# Reshaping a nanobody against a HipA N-terminal domain protein

The starting design is a nanobody that sits against an actinomycete HipA N-terminal domain-containing protein, using all three CDR loops. Every structure and binding effect described here is computed rather than measured.

Target, possibly one domain of the protein: MTDLEALRRVRGADVYKAGCLAASITRAKGGGTEFAYLPGYSGDPVASTLPVDAAPVISASGSVPAFFAGLLPEGHRLTVLRRAVKTSVNDELSLLLAVGADAPGDVQVYPSADSS

Starting nanobody: QVQLQESGGGLVQAGGSLTLSCAVSGLTDSIYGFGWFRQAPGKEREFVAAIFWSVGVTYYTDSVKGRFTISRDNAKNTVFLQMNSLKPEDTAVYYCAAIDRFSLKKISDSESYAYWGQGTQVTVSS

Predicted structure:
Amino acid sequence: MTDLEALRRVRGADVYKAGCLAASITRAKGGGTEFAYLPGYSGDPVASTLPVDAAPVISASGSVPAFFAGLLPEGHRLTVLRRAVKTSVNDELSLLLAVGADAPGDVQVYPSADSS
Amino acid sequence: QVQLQESGGGLVQAGGSLTLSCAVSGLTDSIYGFGWFRQAPGKEREFVAAIFWSVGVTYYTDSVKGRFTISRDNAKNTVFLQMNSLKPEDTAVYYCAAIDRFSLKKISDSESYAYWGQGTQVTVSS
């Protein structure tokens, strides 16, 4: 099984759209996240609510942007996932990384390389 | 240049254990992790397991969960596949492969892997 506890130590995620590296999600001040397209990305938007030329999106209180939050399981399955990752409800990035490799559609999310 | 060299294959009886090793050299910043694939005669190459280098996050195909463990040793630049409770259907050539950040699609897709070893044969007899 995947070592899901390690996900809490991951500082960022790489977001792929249609097999192309498009964007990053990183932990932000205040316990939230920042979503930003990579400089020079010219492919399709990750989601209609995340236009390519928009400013970075800051999400507070352990959240990720709504599109990614929508990739998380709901109800009992979310409760099981939180227990497996051993995280609070305020760490959606860790939860997203636990499911993002198997997300339906053409968006996948993986742990980024650790940078100091 | 990234190079991958598998070792540790061989003949083993059903129920037995075997450890595969993959020695890695020439790593670049774009290499995010490593995986194991296998190919039995007359079948397509299939995903077995993967590990992301920096964080140690692992992925497994369902048929090996609970029996196989992928791991790494950063000091030795080596990736391992510990195979326990081996079955005849695990017989295959096992390949080590490197995940390129810029080619990554689904972790189980061979297209996500930019560099491949030559393979090592694992044969499980009944």
């Amino acid at each position: 099984m995947t070592d899901l506890e390690a996900l809490r130590r991951v500082r960022g995620a790489d977001v792929y759209k249609a097999g192309c590296l498009a964007a990053s999600i990183t932990r932000a001040k205040g316990g939230g996240t920042e979503f930003a397209y990579l400089p020079g990305y010219s492919g399709d938007p990750v989601a209609s609510t995340l236009p390519v030329d928009a400013a970075p999106v800051i999400s507070a209180s352990g959240s990720v942007p709504a599109f990614f939050a929508g990739l998380l399981p709901e109800g009992h399955r979310l409760t099981v996932l939180r227990r497996a990752v051993k995280t609070s409800v305020n760490d959606e990035l860790s939860l997203l990384l636990a499911v993002g490799a198997d997300a339906p559609g053409d968006v996948q999310v993986y742990p980024s390389a650790d940078s100091s | 240049q990234v190079q991958l060299q598998e070792s540790g294959g061989g003949l083993v009886q059903a129920g037995g254990s075997l450890t595969l090793s993959c020695a890695v050299s020439g790593l670049t910043d774009s290499i995010y992790g490593f995986g194991w694939f296998r190919q039995a005669p007359g079948k397509e190459r299939e995903f077995v397991a993967a590990i992301f280098w920096s964080v140690g996050v692992t992925y497994y195909t369902d048929s090996v969960k609970g029996r196989f463990t992928i791991s790494r040793d950063n000091a030795k630049n080596t990736v391992f596949l510990q195979m326990n409770s081996l079955k005849p259907e695990d017989t295959a050539v096992y390949y080590c492969a490197a995940i390129d950040r810029f080619s990554l699609k689904k972790i189980s897709d061979s297209e996500s892997y930019a560099y491949w070893g030559q393979g090592t044969q694992v044969t499980v007899s009944s």

Numbering runs sequentially along each chain, with no antibody scheme. From CDR2, Phe52, Val55 and Val57 gather around the target's Pro111. From CDR3, Leu104 and Ile107 lie against the target's Tyr110, while Arg101 reaches its Asp14, as does Tyr32 from CDR1.

## 1. Serine in place of Tyr32, tyrosine in place of Phe102

Tyr32 hydrogen-bonds to the target's Asp14 and touches its Ser112 and Ala113; Phe102 rests on its Leu21. Put simply, the pair is predicted to leave the binder sticking about as before. The new residues still meet Ala113 and Leu21, and the lost Asp14 bond appears dispensable. The starting design remains the current lead.

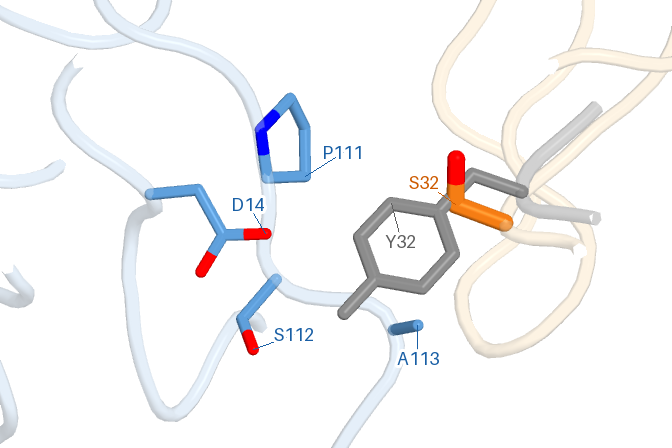
Serine (orange) in place of Tyr32 (gray), with target Asp14, Ser112 and Ala113 (blue). Dashes in these pictures mark polar contacts in a single prediction; the discussion ignores those that don't recur across predictions.

## 2. Glutamate in place of Arg101

Besides its salt bridge to target Asp14, Arg101 touches Leu21 and bonds to Tyr16 through its own backbone. The substitution boosts predicted affinity and is carried forward. Glu101 keeps only the backbone bond, but Tyr59 and Leu104 gain bonds to the target backbone at Leu97 and Gly19. The benefit may come from that resettling more than from the charge itself.

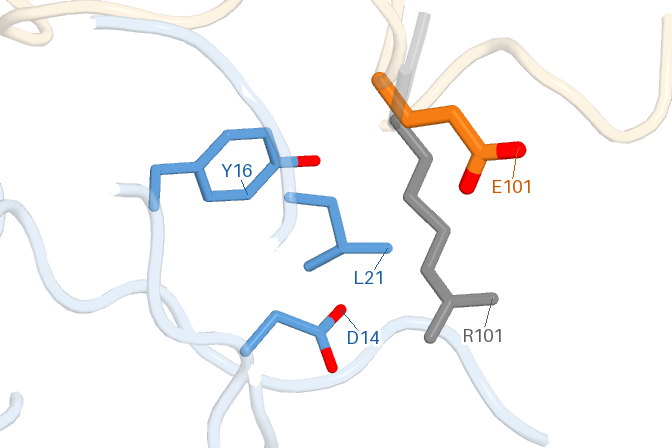
Glutamate in place of Arg101, with target Asp14, Tyr16 and Leu21.

## 3. Lysine in place of Phe52

Phe52 lies against the target's Tyr110 and Pro111. The outcome for modelled engagement is a large loss. No reliable pose emerges, possibly because a charge is costly to bury on this nonpolar patch.

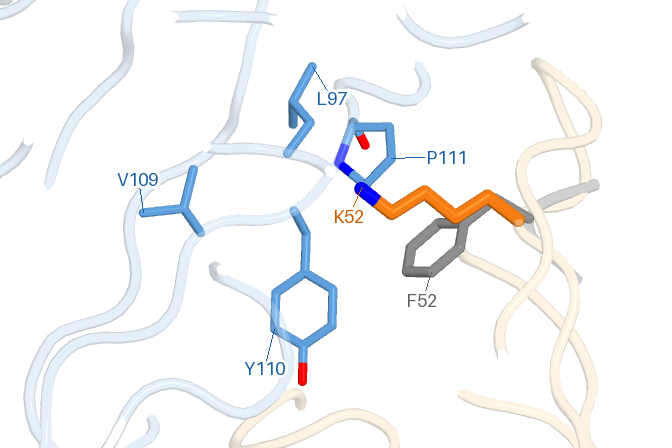
Lysine in place of Phe52, laid onto the earlier pose, with target Tyr110 and Pro111.

## 4. Methionine in place of Leu104, phenylalanine in place of Ile107

Leu104 contacts the target's Tyr16, Gly19 and Tyr110, and Ile107 its Ala101, Asp102 and Tyr110. The short version: far worse binding is expected. The binder cannot be placed with confidence. The longer or bulkier side chain may spoil a close fit, though either could be responsible.

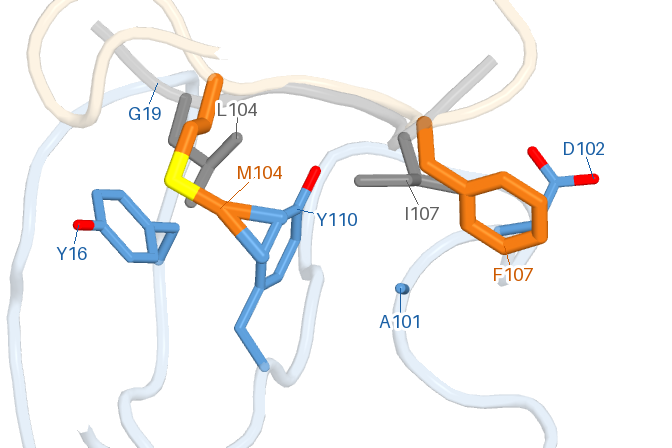
Methionine and phenylalanine in place of Leu104 and Ile107, with target Tyr16, Ala101 and Tyr110.

## 5. Valine in place of Phe52, leucine in place of Tyr59

Phe52 covers target Tyr110 and Pro111, while Tyr59 touches target Ala101 and bonds to the Leu97 backbone. In plain terms, the modelled binder sticks far less tightly. Its position becomes uncertain. Two rings and a hydroxyl go at once, so the cause cannot be assigned.

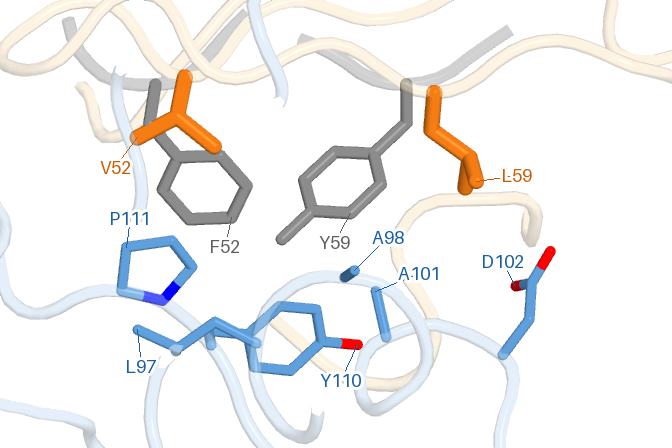
Valine and leucine in place of Phe52 and Tyr59, with target Leu97, Ala101, Tyr110 and Pro111.

## 6. Threonine in place of Ser108

Ser108 holds the target's Asp102 with both backbone and side-chain hydrogen bonds. The substitution severely compromises predicted affinity, and no dependable complex results. Threonine retains a hydroxyl, which suggests that its extra methyl crowds the site or strains the loop.

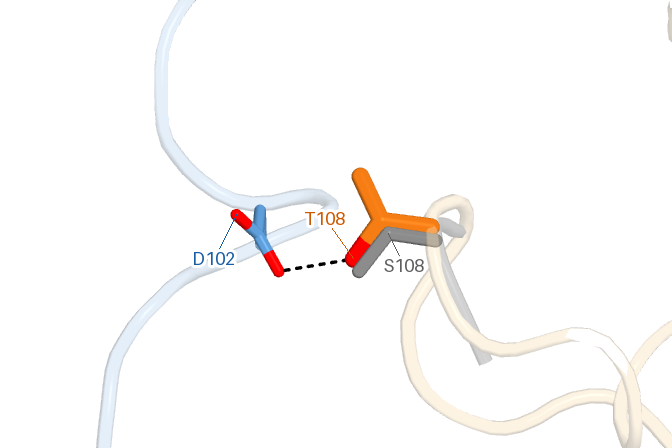
Threonine in place of Ser108, with target Asp102.

## 7. Glycine in place of Ser54, arginine in place of Ser108

Ser54 bonds to the target backbone at Ala113, and Ser108 to target Asp102. For computed engagement, the result is a heavy loss. There is no trustworthy pose to inspect. Arginine is plausibly too large where even threonine fares badly, though glycine may also loosen CDR2.

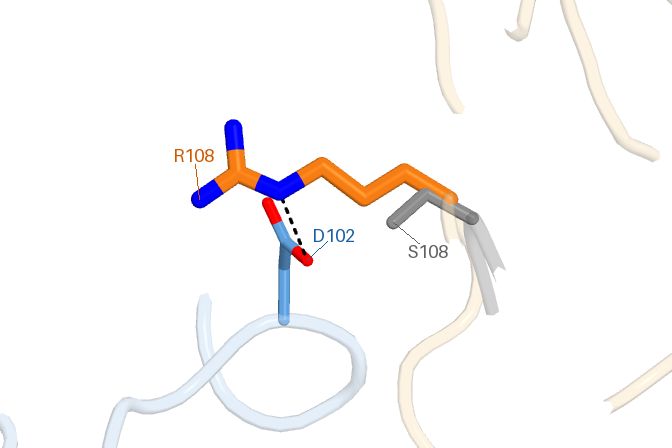
Arginine in place of Ser108, with target Asp102.

## 8. Tyrosine in place of Ser103, asparagine in place of Asp109

Ser103 only grazes the target's Gly19, and Asp109 has no lasting contact. In short, better binding is predicted, and both join the current lead. Tyr103 settles against Gly19, while Asn109 stays clear of the target. Glycine leaves backbone exposed for a ring to cover, a plausible source of the gain, but removing a charge may contribute too.

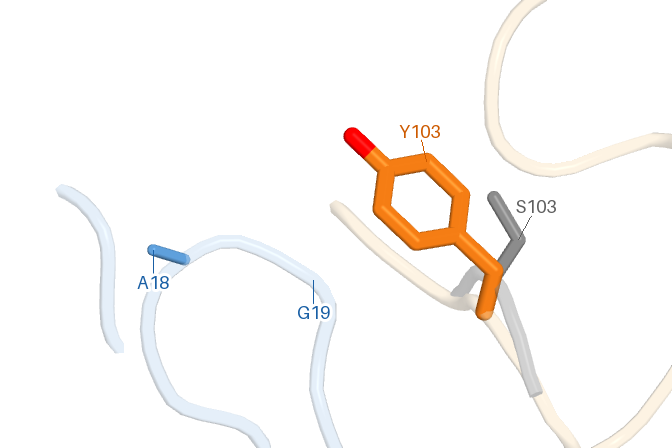
Tyrosine in place of Ser103, with target Ala18 and Gly19.

## 9. Glycine in place of Tyr59, threonine in place of Ser108

Tyr59 engages the target's Leu97 and Ala101, and Ser108 its Asp102. Put simply, this binder is expected to stick much less tightly. Gly59 makes no steady contact, and Thr108 keeps the side-chain bond to Asp102 but loses the backbone one. Threonine has already done harm alone, and removing the ring may compound it.

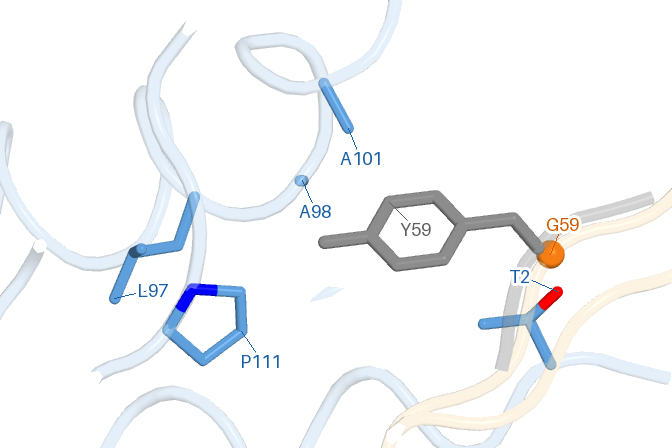
Glycine in place of Tyr59, with target Leu97, Ala98 and Ala101.

## 10. Tryptophan in place of Phe52, asparagine in place of Thr58

Here Phe52 touches target Tyr110, and Thr58 bonds to target Asp3. The pair compromises predicted affinity. Trp52 adds packing and a hydrogen bond at target Pro111, but Asn58 trades Asp3 for target Thr2, and Tyr32 and Tyr59 lose bonds to the target backbone. Those losses may outweigh the local gain.

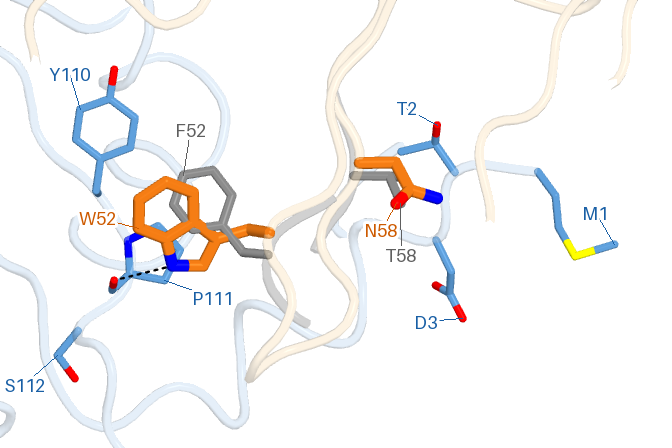
Tryptophan and asparagine in place of Phe52 and Thr58, with target Thr2, Asp3, Tyr110 and Pro111.

## 11. Leucine in place of Tyr103

Tyr103 lies over the target's Gly19. The outcome for modelled engagement is a steep loss. Leu103 finds no stable contact, and neighbouring Leu104 loses its backbone bond to Gly19. Hydrophobicity alone seems insufficient; the flat ring may help seat this stretch of loop.

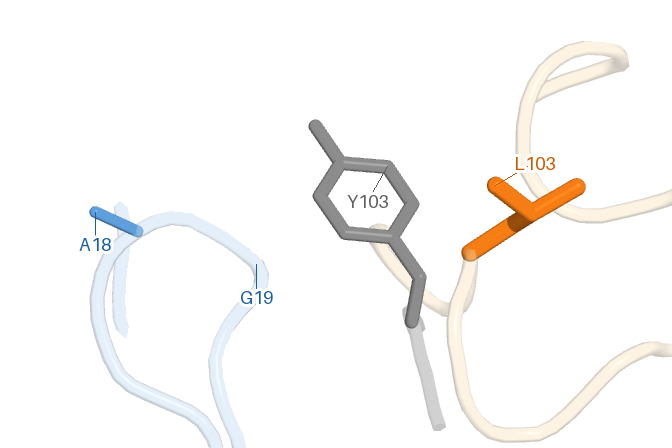
Leucine in place of Tyr103, with target Ala18 and Gly19.

## 12. Arginine in place of Tyr32, leucine in place of Ile99

Tyr32 now bonds to the target's Pro111 backbone and touches its Ala113; Ile99 has no steady partner there. The short version: better predicted binding, so both are kept. Arg32 stays on Ala113 and Leu99 brushes target Tyr110. Meanwhile Val55, Val57 and Tyr59 gain contacts with the target's helical Leu7, Leu4 and Ala98, respectively. The benefit may therefore be indirect, and neither substitution can be singled out.

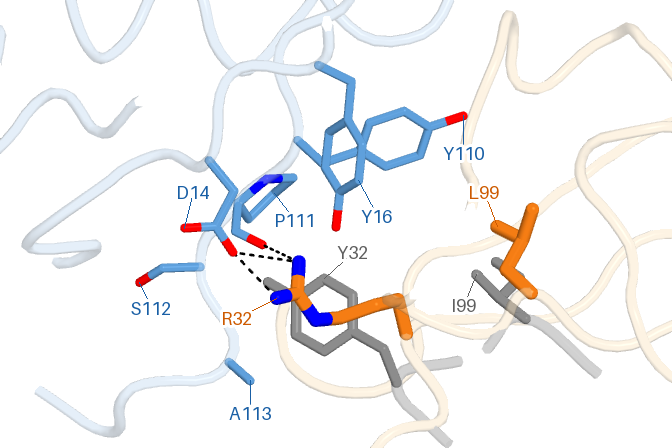
Arginine and leucine in place of Tyr32 and Ile99, with target Tyr110, Pro111 and Ala113.

## 13. Arginine in place of Lys106, asparagine in place of Ser108

Lys106 leans on the target's Pro104 and Gln108, while Ser108 grips its Asp102. Simply put, the binder is predicted to hold far less tightly. No convincing pose is found. Since charge is conserved, size or shape at either position is the likelier problem.

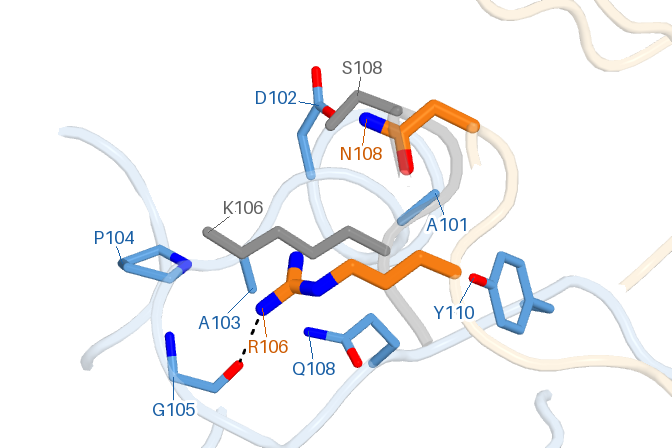
Arginine and asparagine in place of Lys106 and Ser108, with target Asp102, Pro104 and Gln108.

## 14. Arginine in place of Ile107, aspartate in place of Ser112

Ile107 nestles against target Ala101 and Asp102, its backbone bonding to Ala101 and Tyr110. The binder's Ser112 just skims that tyrosine. These substitutions sharply reduce computed affinity. The nanobody docks differently, with Arg107 against target residues Val52 to Ala55 and Asp112 unengaged. The original site probably accommodates one or both charges poorly.

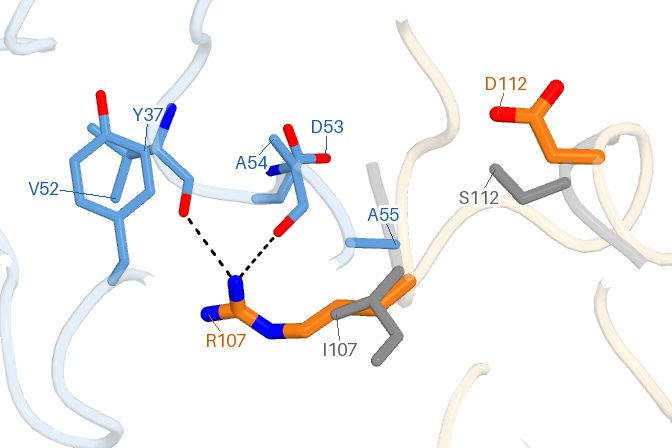
Arginine and aspartate in place of Ile107 and Ser112, with the old binder laid onto the new pose near target Val52 to Ala55.

## 15. Threonine in place of Lys106

Lys106 reaches across to the target's Pro104 and Gln108. The predicted outcome for engagement is a large loss. Thr106 keeps Gln108 and bonds to target Asp102, but leaves Pro104. The pose shifts, and CDR2 gives up the helix contacts gained in step 12. Lysine's length or charge apparently helps set the binder's orientation.

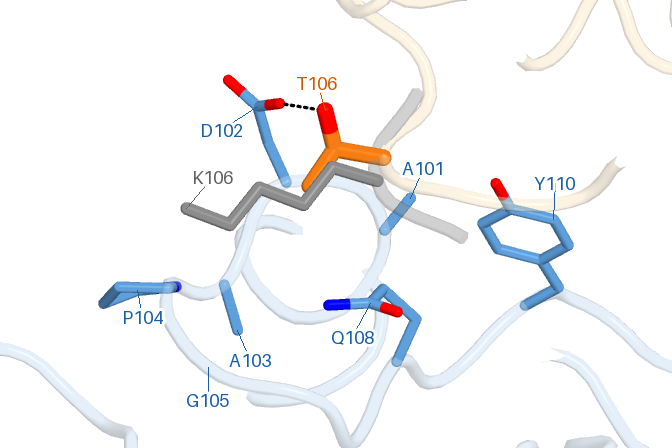
Threonine in place of Lys106, with target Asp102, Pro104 and Gln108.

## 16. Methionine in place of Glu101, isoleucine in place of Lys106

Glu101 bonds through its backbone to target Tyr16, and Lys106 meets target Pro104 and Gln108. In brief, much worse binding is expected. The complex has no well-defined arrangement. Another short, branched residue at 106 would fit the threonine result, although methionine cannot be cleared.

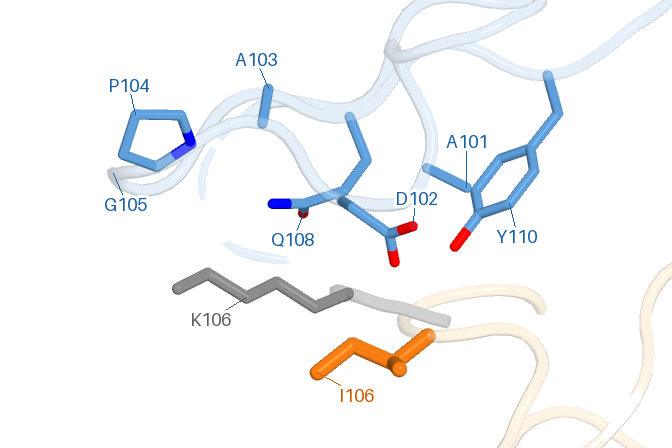
Isoleucine in place of Lys106, with target Asp102, Pro104 and Gln108.

## 17. Isoleucine in place of Val55

Val55 sits among the target's Ala6, Leu7 and Val10. Put simply, the modelled binder sticks about as well as before. Ile55 keeps Val10 and exchanges the others for target Pro111, seemingly an even trade of nonpolar contacts. The current lead retains valine.

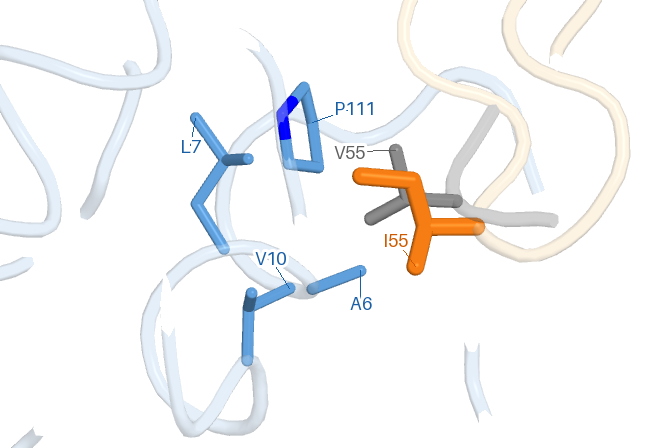
Isoleucine in place of Val55, with target Ala6, Leu7, Val10 and Pro111.

## 18. Valine in place of Phe52, arginine in place of Glu101

Phe52 contacts the target's Tyr110 and Pro111, and the backbone of Glu101 its Tyr16. The pair boosts predicted affinity and is carried forward. Val52 touches only Pro111, and Arg101 keeps the backbone bond without recovering its salt bridge. Val57 gains target Ala98, while Tyr59 gains target Val99 and a bond to the Ala101 backbone.

A smaller residue at 52 may let CDR2 settle closer when Tyr59 is there to take advantage, unlike in step 5. Still, neither substitution is isolated here, and arginine's return shows how much a residue's value can depend on its setting.

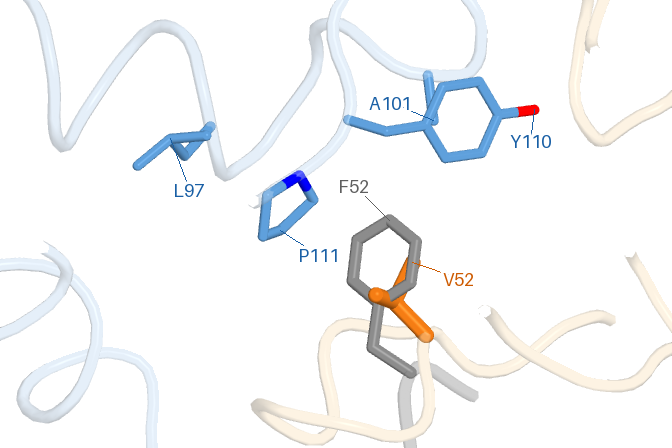
Valine in place of Phe52, with target Leu97, Ala101, Tyr110 and Pro111.

## What this target wants

The design from step 18 is the best overall, with far better predicted binding than the start and a confidently modelled interface. It differs from the start by Arg32, Val52, Leu99, Tyr103 and Asn109.

Final nanobody: QVQLQESGGGLVQAGGSLTLSCAVSGLTDSIRGFGWFRQAPGKEREFVAAIVWSVGVTYYTDSVKGRFTISRDNAKNTVFLQMNSLKPEDTAVYYCAALDRFYLKKISNSESYAYWGQGTQVTVSS

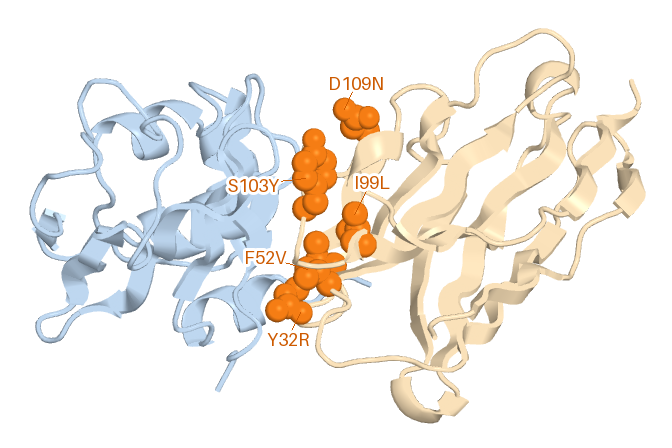
The final complex, with the target pale blue, the binder pale orange and side chains that differ from the start as orange spheres.

The predictions favor a closely fitted CDR3 from positions 103 to 108. That means a tyrosine ring at 103 over the target's Gly19, and aliphatic Leu104 and Ile107 against its Tyr110, with their backbones bonded to its Gly19 and Ala101. A long lysine at 106 lies by the target's Gln108, and a small serine at 108 bonds twice to its Asp102.

In CDR2 they favor nonpolar side chains at 52, 55 and 57, facing the target's Pro111, Leu4 and Leu7, with Tyr59 supplying both packing and hydrogen bonds along target residues 98 to 102. Binder positions 32, 55 and 101 allow some variation, and a salt bridge to target Asp14 appears unnecessary.

The predictions argue against lysine at 52, leucine at 103, short branched residues at 106 and enlarging Ser108. On the less direct evidence of paired substitutions, they also discourage removing Tyr59 or disturbing Leu104 and Ile107.